Q: The target is ribonuclease P/MRP protein subunit POP5 from Saprolegniaceae: MVRFKNRYFVVEIASARNKKLSALTPRDIQNLVLSSIANNFGDVGLGLMMQSLQVVYYNATTRLAVVRGSRDYATCIQACLTFITEAQHQDIKCETLQICGSSRTCKDSLLTLSNRQIVAGKLNPTIRTEIIQDIESKDL

The starting nanobody, numbered sequentially along its chain, is: QVQLVESGGGLVQPGRSLRLSCAASGYSLRYLDLAWYRQAPGKQRELVASIDTDGDTKYADSVKGRFTISRDNGKNTVYLQMNSLKPEDTAVYYCNVGAGSYWGQGTQVTVSS

In silico complex, binder last:
């Protein structure tokens, strides 16, 4: 029996020039993903994949996003994420760091990855509580 | 694969109007945000106008009141009506789909006496 199951793509969005993408919003990311799907798979592919596809998290400070989509199209979605190379006229790279099967596993991944940025000195430790609250409050 | 074709550019005198069109083939624009950008020689490409899937629009300050973006999902086309053109509007104009990597080839608009 096939059930509709989601995959959560934990994606790091980095500028090729190490600039912040502070104007980027979850809607912008949604549009980037949908347009990549449309370009690579056409109207039929877009129609099939967009039904369950949603950007459910983005934090501009950590640059971590979560795209939720259908398990049935996970390989196609992952490929389309890789093809996103530009936003806001800046060269960007979208790297899928982890693919999770549940919202809880996804939140755990976000917490782990965000803490790694703090430990590595990329982020000020004083914002740890804010980041944790941001992750825990989301309904993924 | 998507194909975006801009048209409607040209050489015009200041104060005149042009209407740019960008037609898409290969997939429907209905579910995507659309935008016009422009790039003058020696300058970075800049946002001119955008229109979302609900029809809500945004404009650069330099064109507010003079330019109007619109979309016709039935014709799979986005438009830019450019009124009261100024020499500063001289640029190559590009349509953009999905806030990112998908652009037309551009159409030249030149405003000079």
């Amino acid at each position: 029996m096939v059930r509709f199951k989601n995959r959560y793509f934990v994606v790091e969005i980095a500028s090729a020039r190490n600039k912040k993408l502070s104007a980027l919003t979850p809607r912008d990311i949604q549009n980037l993903v949908l347009s990549s799907i449309a370009n690579n798979f056409g109207d039929v592919g877009l129609g099939l994949m967009m039904q369950s596809l949603q950007v459910v998290y983005y934090n501009a400070t950590t640059r971590l996003a979560v795209v939720r989509g259908s398990r049935d199209y996970a390989t196609c979605i992952q490929a389309c994420l890789t093809f996103i190379t530009e936003a806001q006229h800046q060269d960007i790279k979208c790297e899928t760091l982890q693919i999770c099967g549940s919202s809880r596993t996804c939140k755990d991944s976000l917490l782990t990855l965000s803490n790694r940025q703090i430990v590595a000195g990329k982020l000020n430790p004083t914002i740890r509580t804010e980041i944790i609250q941001d992750i825990e409050s989301k309904d993924l | 694969q998507v194909q975006l074709v801009e048209s409607g550019g040209g050489l015009v005198q200041p104060g005149r109007s042009l209407r740019l069109s960008c037609a898409a083939s290969g997939y429907s624009l209905r579910y995507l945000d659309l935008a016009w950008y422009r790039q003058a020689p020696g300058k970075q490409r800049e946002l001119v106008a955008s229109i979302d899937t609900d029809g809500d629009t945004k404009y650069a300050d330099s064109v507010k009141g003079r330019f109007t973006i619109s979309r016709d999902n039935g014709k799979n086309t986005v438009y830019l009506q450019m009124n009261s053109l100024k020499p500063e509007d001289t640029a190559v104009y590009y349509c953009n789909v999905g806030a990112g990597s998908y652009w037309g080839q551009g159409t030249q608009v030149t405003v000079s006496s």

A: All structures and binding changes here are computed from predicted interfaces, not measured.

Q: Would L32→Q leave the nanobody binding any differently from the starting baseline?

A: Yes, far more weakly, by prediction. This CDR1 leucine rests against the target's L34 and S35, and with glutamine no reliable binding arrangement emerges. A polar amide probably suits that partly greasy patch poorly.

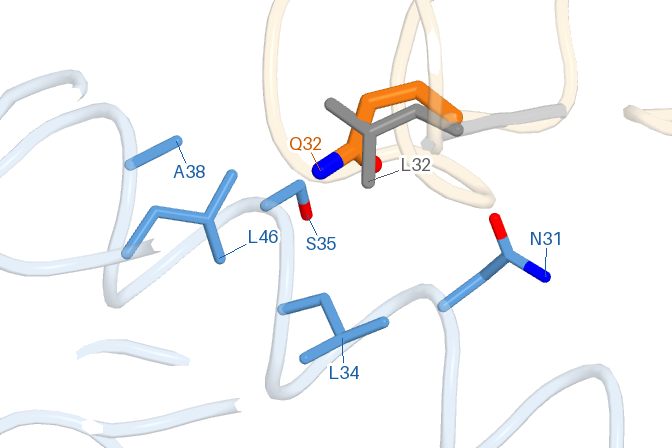
L32→Q overlaid on the earlier pose, with the old side chain gray, the new one orange and target residues, including L34 and S35, blue. Dashes in these pictures mark polar contacts in a single prediction; only those that persist from model to model count as bonds in the text.

Q: After G98→Y, does it bind more or less avidly?

A: Much less avidly, the predictions suggest. This CDR3 glycine makes a backbone-to-backbone hydrogen bond with target L32. The variant has no convincing placement, perhaps because a ring cannot fit where the chains approach so closely.

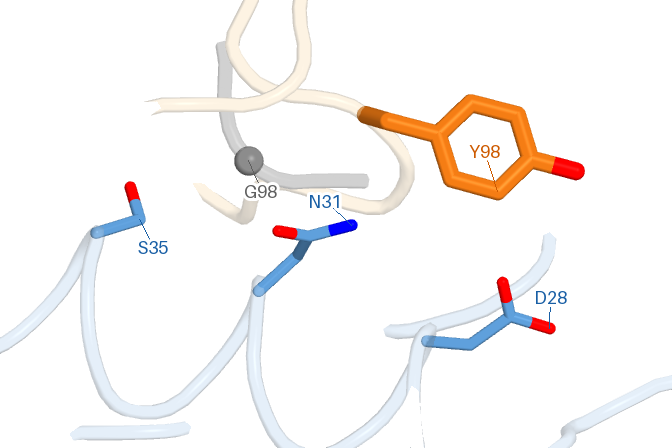
G98→Y beside target D28, N31 and S35.

Q: Would you keep the smaller G98→S or drop it?

A: Drop it; predicted binding suffers, though less than with tyrosine. The docking is again uncertain, suggesting that even a small side chain is unwelcome here.

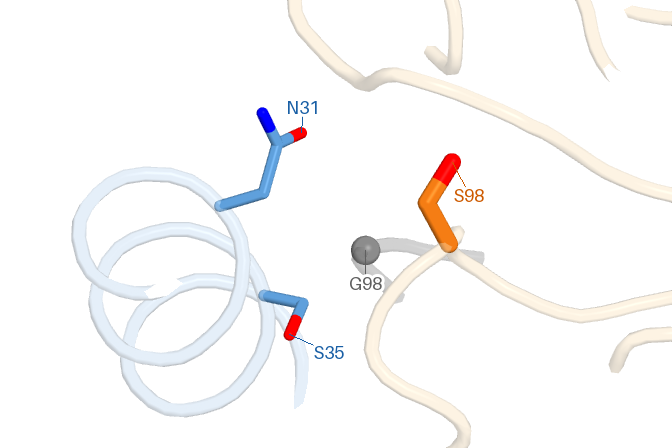
G98→S overlaid on the earlier pose, near target N31 and S35.

Q: What's the verdict on T53→I?

A: Unfavourable, with weaker modelled binding. The CDR2 threonine hydrogen-bonds to target R27, which isoleucine, lacking a hydroxyl, only grazes. Binder Y102 and W103 also lose their packing against target S36 and E86, respectively.

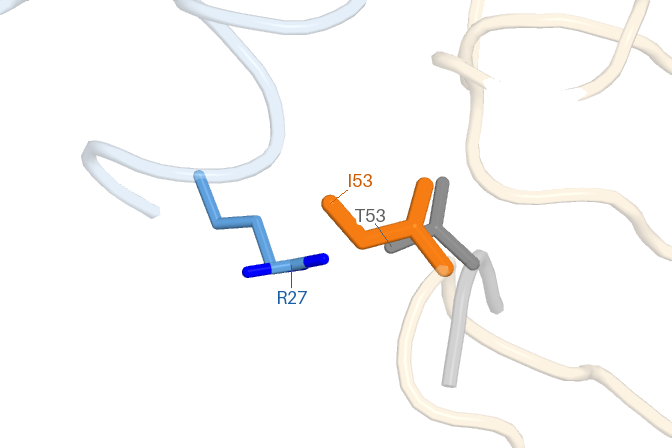
T53→I beside target R27.

Q: Would D33→N make any difference?

A: Yes, binding is predicted to be far weaker. In CDR1, D33 forms a salt bridge with target R27 and hydrogen-bonds to target N31. Asparagine has a similar shape yet yields no dependable complex, so the charge probably matters.

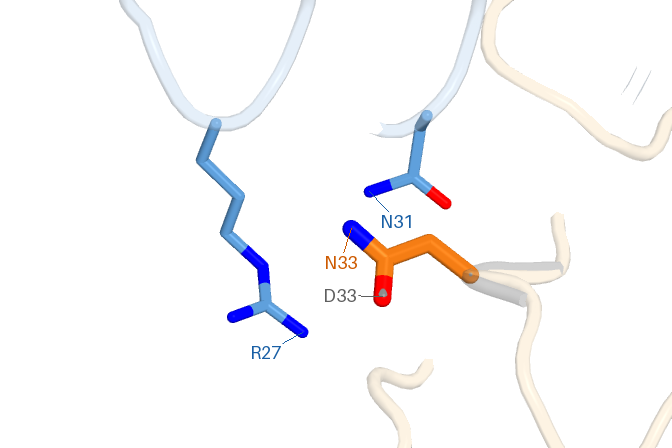
D33→N overlaid on the earlier pose, near target R27 and N31.

Q: After L34→M, does the nanobody bind more or less avidly?

A: Less avidly, as modelled. Neither residue at this CDR1 position steadily touches the target, so the effect looks indirect. Binder A99 gains packing against target L32, and binder S101 a hydrogen bond to target S35, but packing against target S36 and E86 is lost.

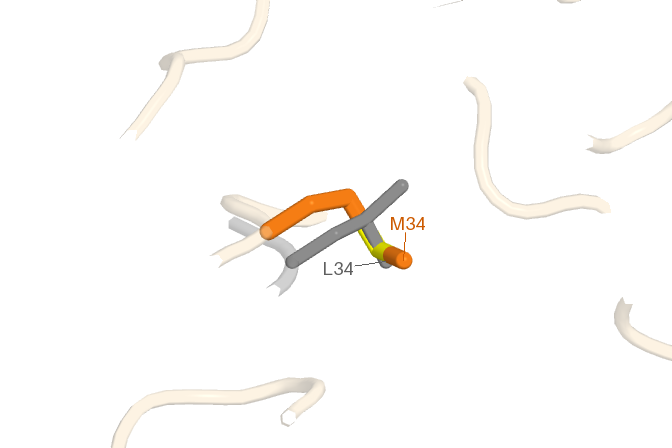
L34→M in the binder, with no target residue close enough to draw.

Q: Would you keep Y27→S or drop it?

A: Keep it; predicted binding improves, making this the baseline. Serine preserves the CDR1 tyrosine's contact with target A38 and adds a hydrogen bond to target D43, plausibly because its hydroxyl sits much nearer the backbone. Binder V2 now reaches A38 too.

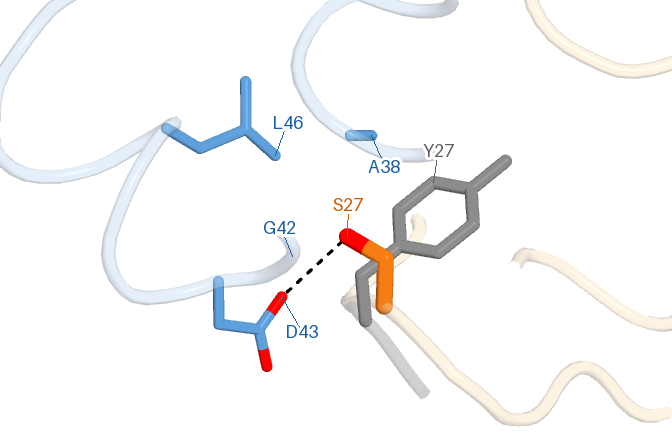
Y27→S among target A38, G42, D43 and L46.

Q: What's the verdict on Y31→V/D33→S/T53→N?

A: Unfavourable, with much weaker computed binding. In the baseline, binder Y31 lies against target M50, while D33 and T53 hold target R27. The variant cannot be placed with confidence. Losing the salt bridge may contribute, but this step doesn't separate the substitutions.

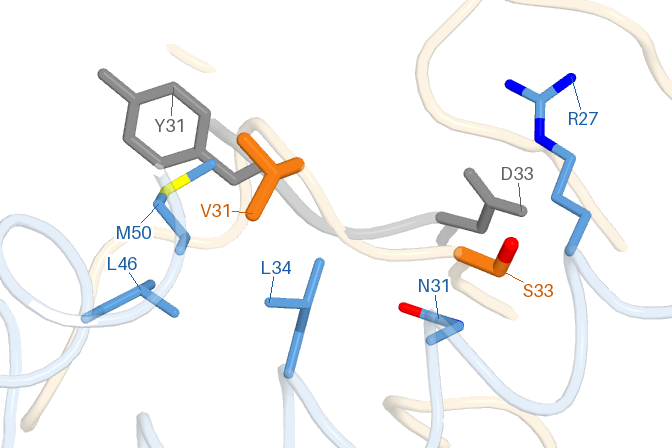
D33→S and Y31→V near target R27, N31 and M50.

Q: Would S27→D/D33→E/A99→L bind any differently from the baseline?

A: Yes, far more weakly in the prediction, with no settled arrangement. Aspartate at binder position 27 could repel target D43, glutamate may be too long for the contacts with target R27 and N31, and leucine may crowd CDR3 where alanine skims target L32 and E86 to Q88. Any of these could be responsible.

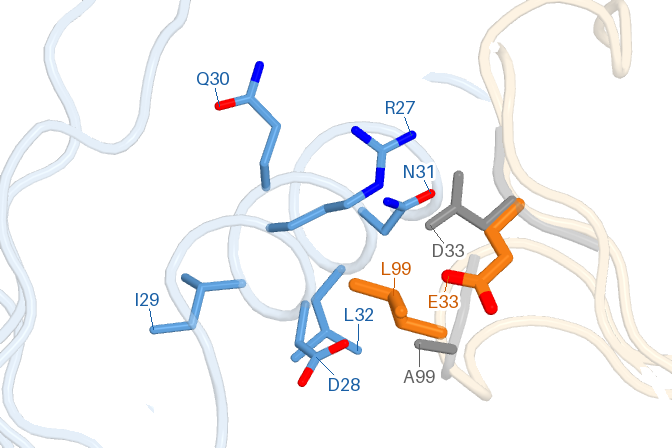
A99→L and D33→E overlaid on the earlier pose, near target R27, N31 and L32.

Q: After S27→N/S28→R/G100→F, is binding more or less avid?

A: Much less avid, by prediction. Both binder serines hydrogen-bond to target D43, S28 through its backbone, while G100 in CDR3 brushes target L32 and E86. Every replacement is larger, so crowding is plausible, but there is no trustworthy structure to confirm it.

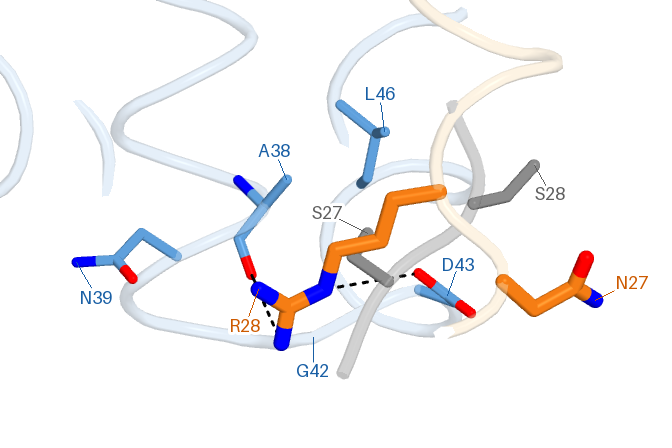
S28→R and S27→N near target A38, G42 and D43.

Q: Would you keep D33→S/T53→S/V97→T?

A: Drop it; expected binding suffers badly, and the docking is unresolved. Binder V97 only grazes target S35, and position 53 retains a hydroxyl. That makes the lost charge opposite target R27 a suspect, though it isn't isolated here.

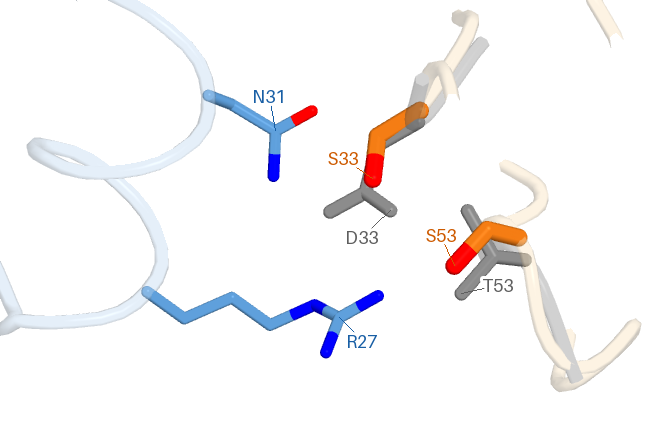
D33→S and T53→S overlaid on the earlier pose, near target R27 and N31.

Q: What's the verdict on G98→T?

A: Unfavourable, with far weaker predicted binding. In this baseline the glycine lightly touches target N31, L32 and S35; threonine skims D28 and N31. Its binder neighbours V97 and A99 gain packing, but binder L32 loses its packing against target S35. With tyrosine and serine also faring worse, glycine's smallness or flexibility seems important.

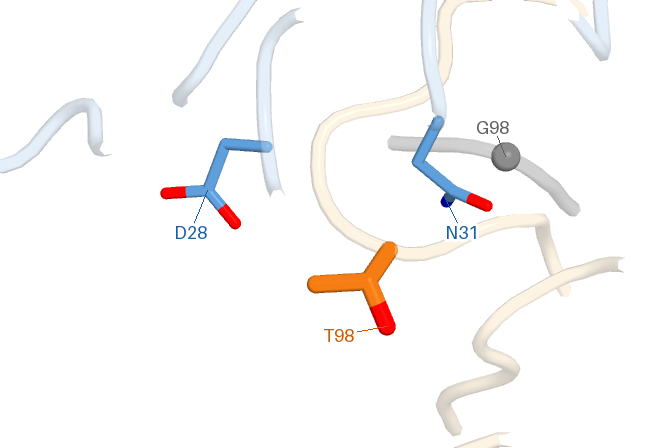
G98→T near target D28 and N31, with the old binder overlaid on the new pose.

Q: Would Y102→I change how it binds?

A: Yes, it is predicted to bind more strongly, and it joins S27 in the baseline. This CDR3 isoleucine lies against target S35 and N39 as tyrosine does, while binder S27 gains contact with target G42. A more compact side chain may let the nanobody settle better, though the contacts explain little.

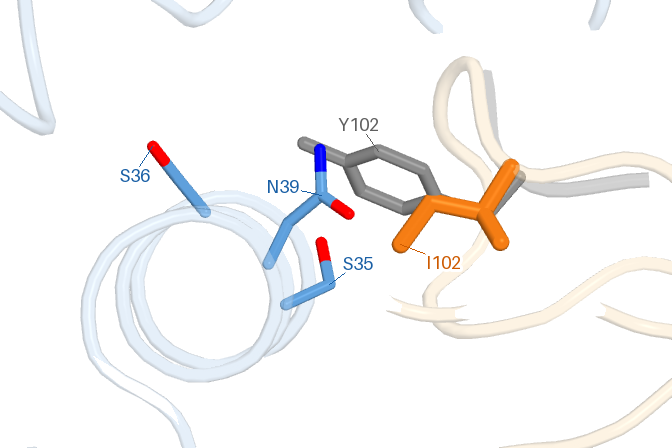
Y102→I beside target S35, S36 and N39.

Q: After D52→Y, does it bind more or less avidly?

A: Less avidly, as computed. The CDR2 aspartate hardly reaches target R27, whereas tyrosine presses against it and binder D54 gains a salt bridge to it. However, binder S27 loses target G42. The contacts don't clearly account for the decline.

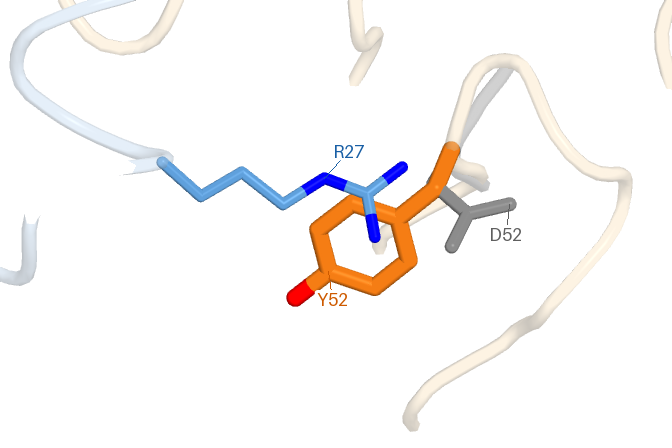
D52→Y beside target R27.

Q: Would you keep L32→H or drop it?

A: Drop it; modelled binding suffers. Histidine only brushes target L34 and S35, where leucine packs. Binder Y31 gains contact with target D43 and L46, but binder S27 loses its packing against target A38 and G42, and binder Q1 its backbone hydrogen bond with target N39. As with glutamine, polarity seems a poor match.

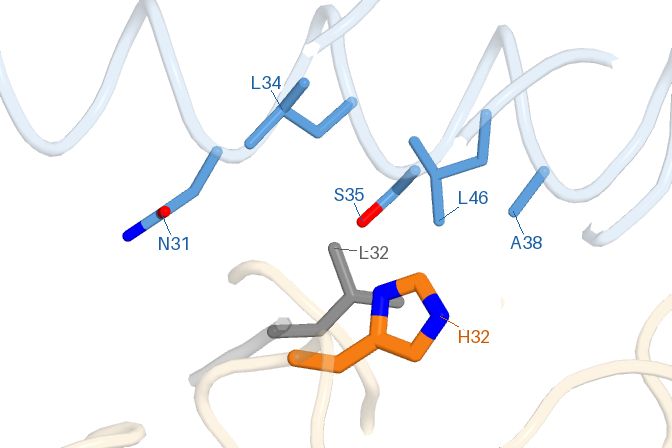
L32→H near target L34, S35, A38 and L46.

Q: What's the verdict on S28→I/L32→W/G100→D?

A: Unfavourable, with far weaker expected binding and no credible placement. Tryptophan may overfill leucine's spot at target L34, aspartate could repel target E86, and isoleucine might disturb the backbone bond to target D43. Their effects can't be separated.

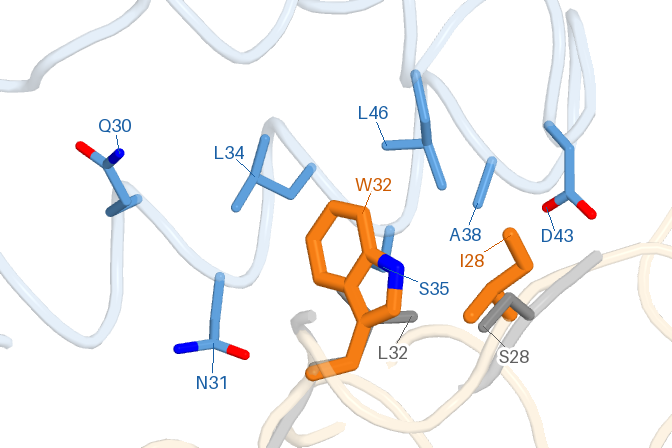
L32→W and S28→I overlaid on the earlier pose, near target L34, S35 and D43.

Q: Would L32→I/L34→M/S101→A bind any differently from the baseline?

A: Yes, more strongly by prediction, so all three carry forward. Isoleucine stays nonpolar and keeps contact with target L34, trading target S35 for N31. In CDR3, alanine rests against target E86 as the baseline's serine does. Binder M34 still makes no steady target contact, and that substitution alone is unfavourable in the starting design. The gain can only be credited to the combination.

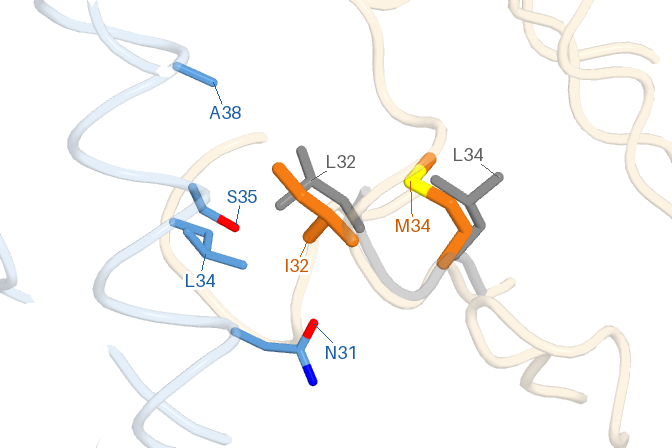
Binder L32→I and L34→M with target N31, L34, S35 and A38.

Q: Which design is best overall?

A: The one carrying Y27→S/L32→I/L34→M/S101→A/Y102→I, with a confidently modelled interface and far better predicted binding than the start: QVQLVESGGGLVQPGRSLRLSCAASGSSLRYIDMAWYRQAPGKQRELVASIDTDGDTKYADSVKGRFTISRDNGKNTVYLQMNSLKPEDTAVYYCNVGAGAIWGQGTQVTVSS

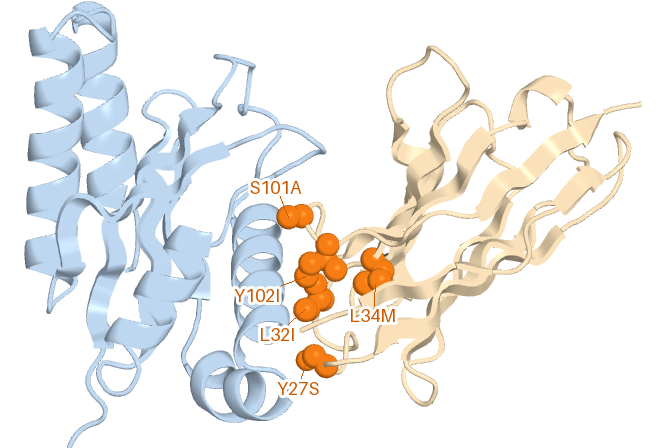
The final complex, with the target pale blue, the binder pale orange and side chains that differ from the start as orange spheres.

Q: What does this target want from a binder?

A: The predictions favour polar partners for target R27 and N31: aspartate at binder position 33, supported by threonine at 53. Nearby, they favour a medium-sized aliphatic residue at 32 against target L34, and serine at 27 to hydrogen-bond with target D43. In CDR3, they prefer glycine at 98, and isoleucine over tyrosine at 102 against target S35 and N39.

The best design also sets binder Q1 and V2 against target N39, Y31 against M50, the A99 backbone against Q88, and W103 against E86 and H89, though none of these is varied alone.

The predictions argue against removing the charge at binder position 33, putting polar residues at 32, adding a side chain at 98, or using isoleucine at 53 or tyrosine at 52. Larger residues at 28, 99 and 100 also look risky, but that evidence comes only from combined substitutions.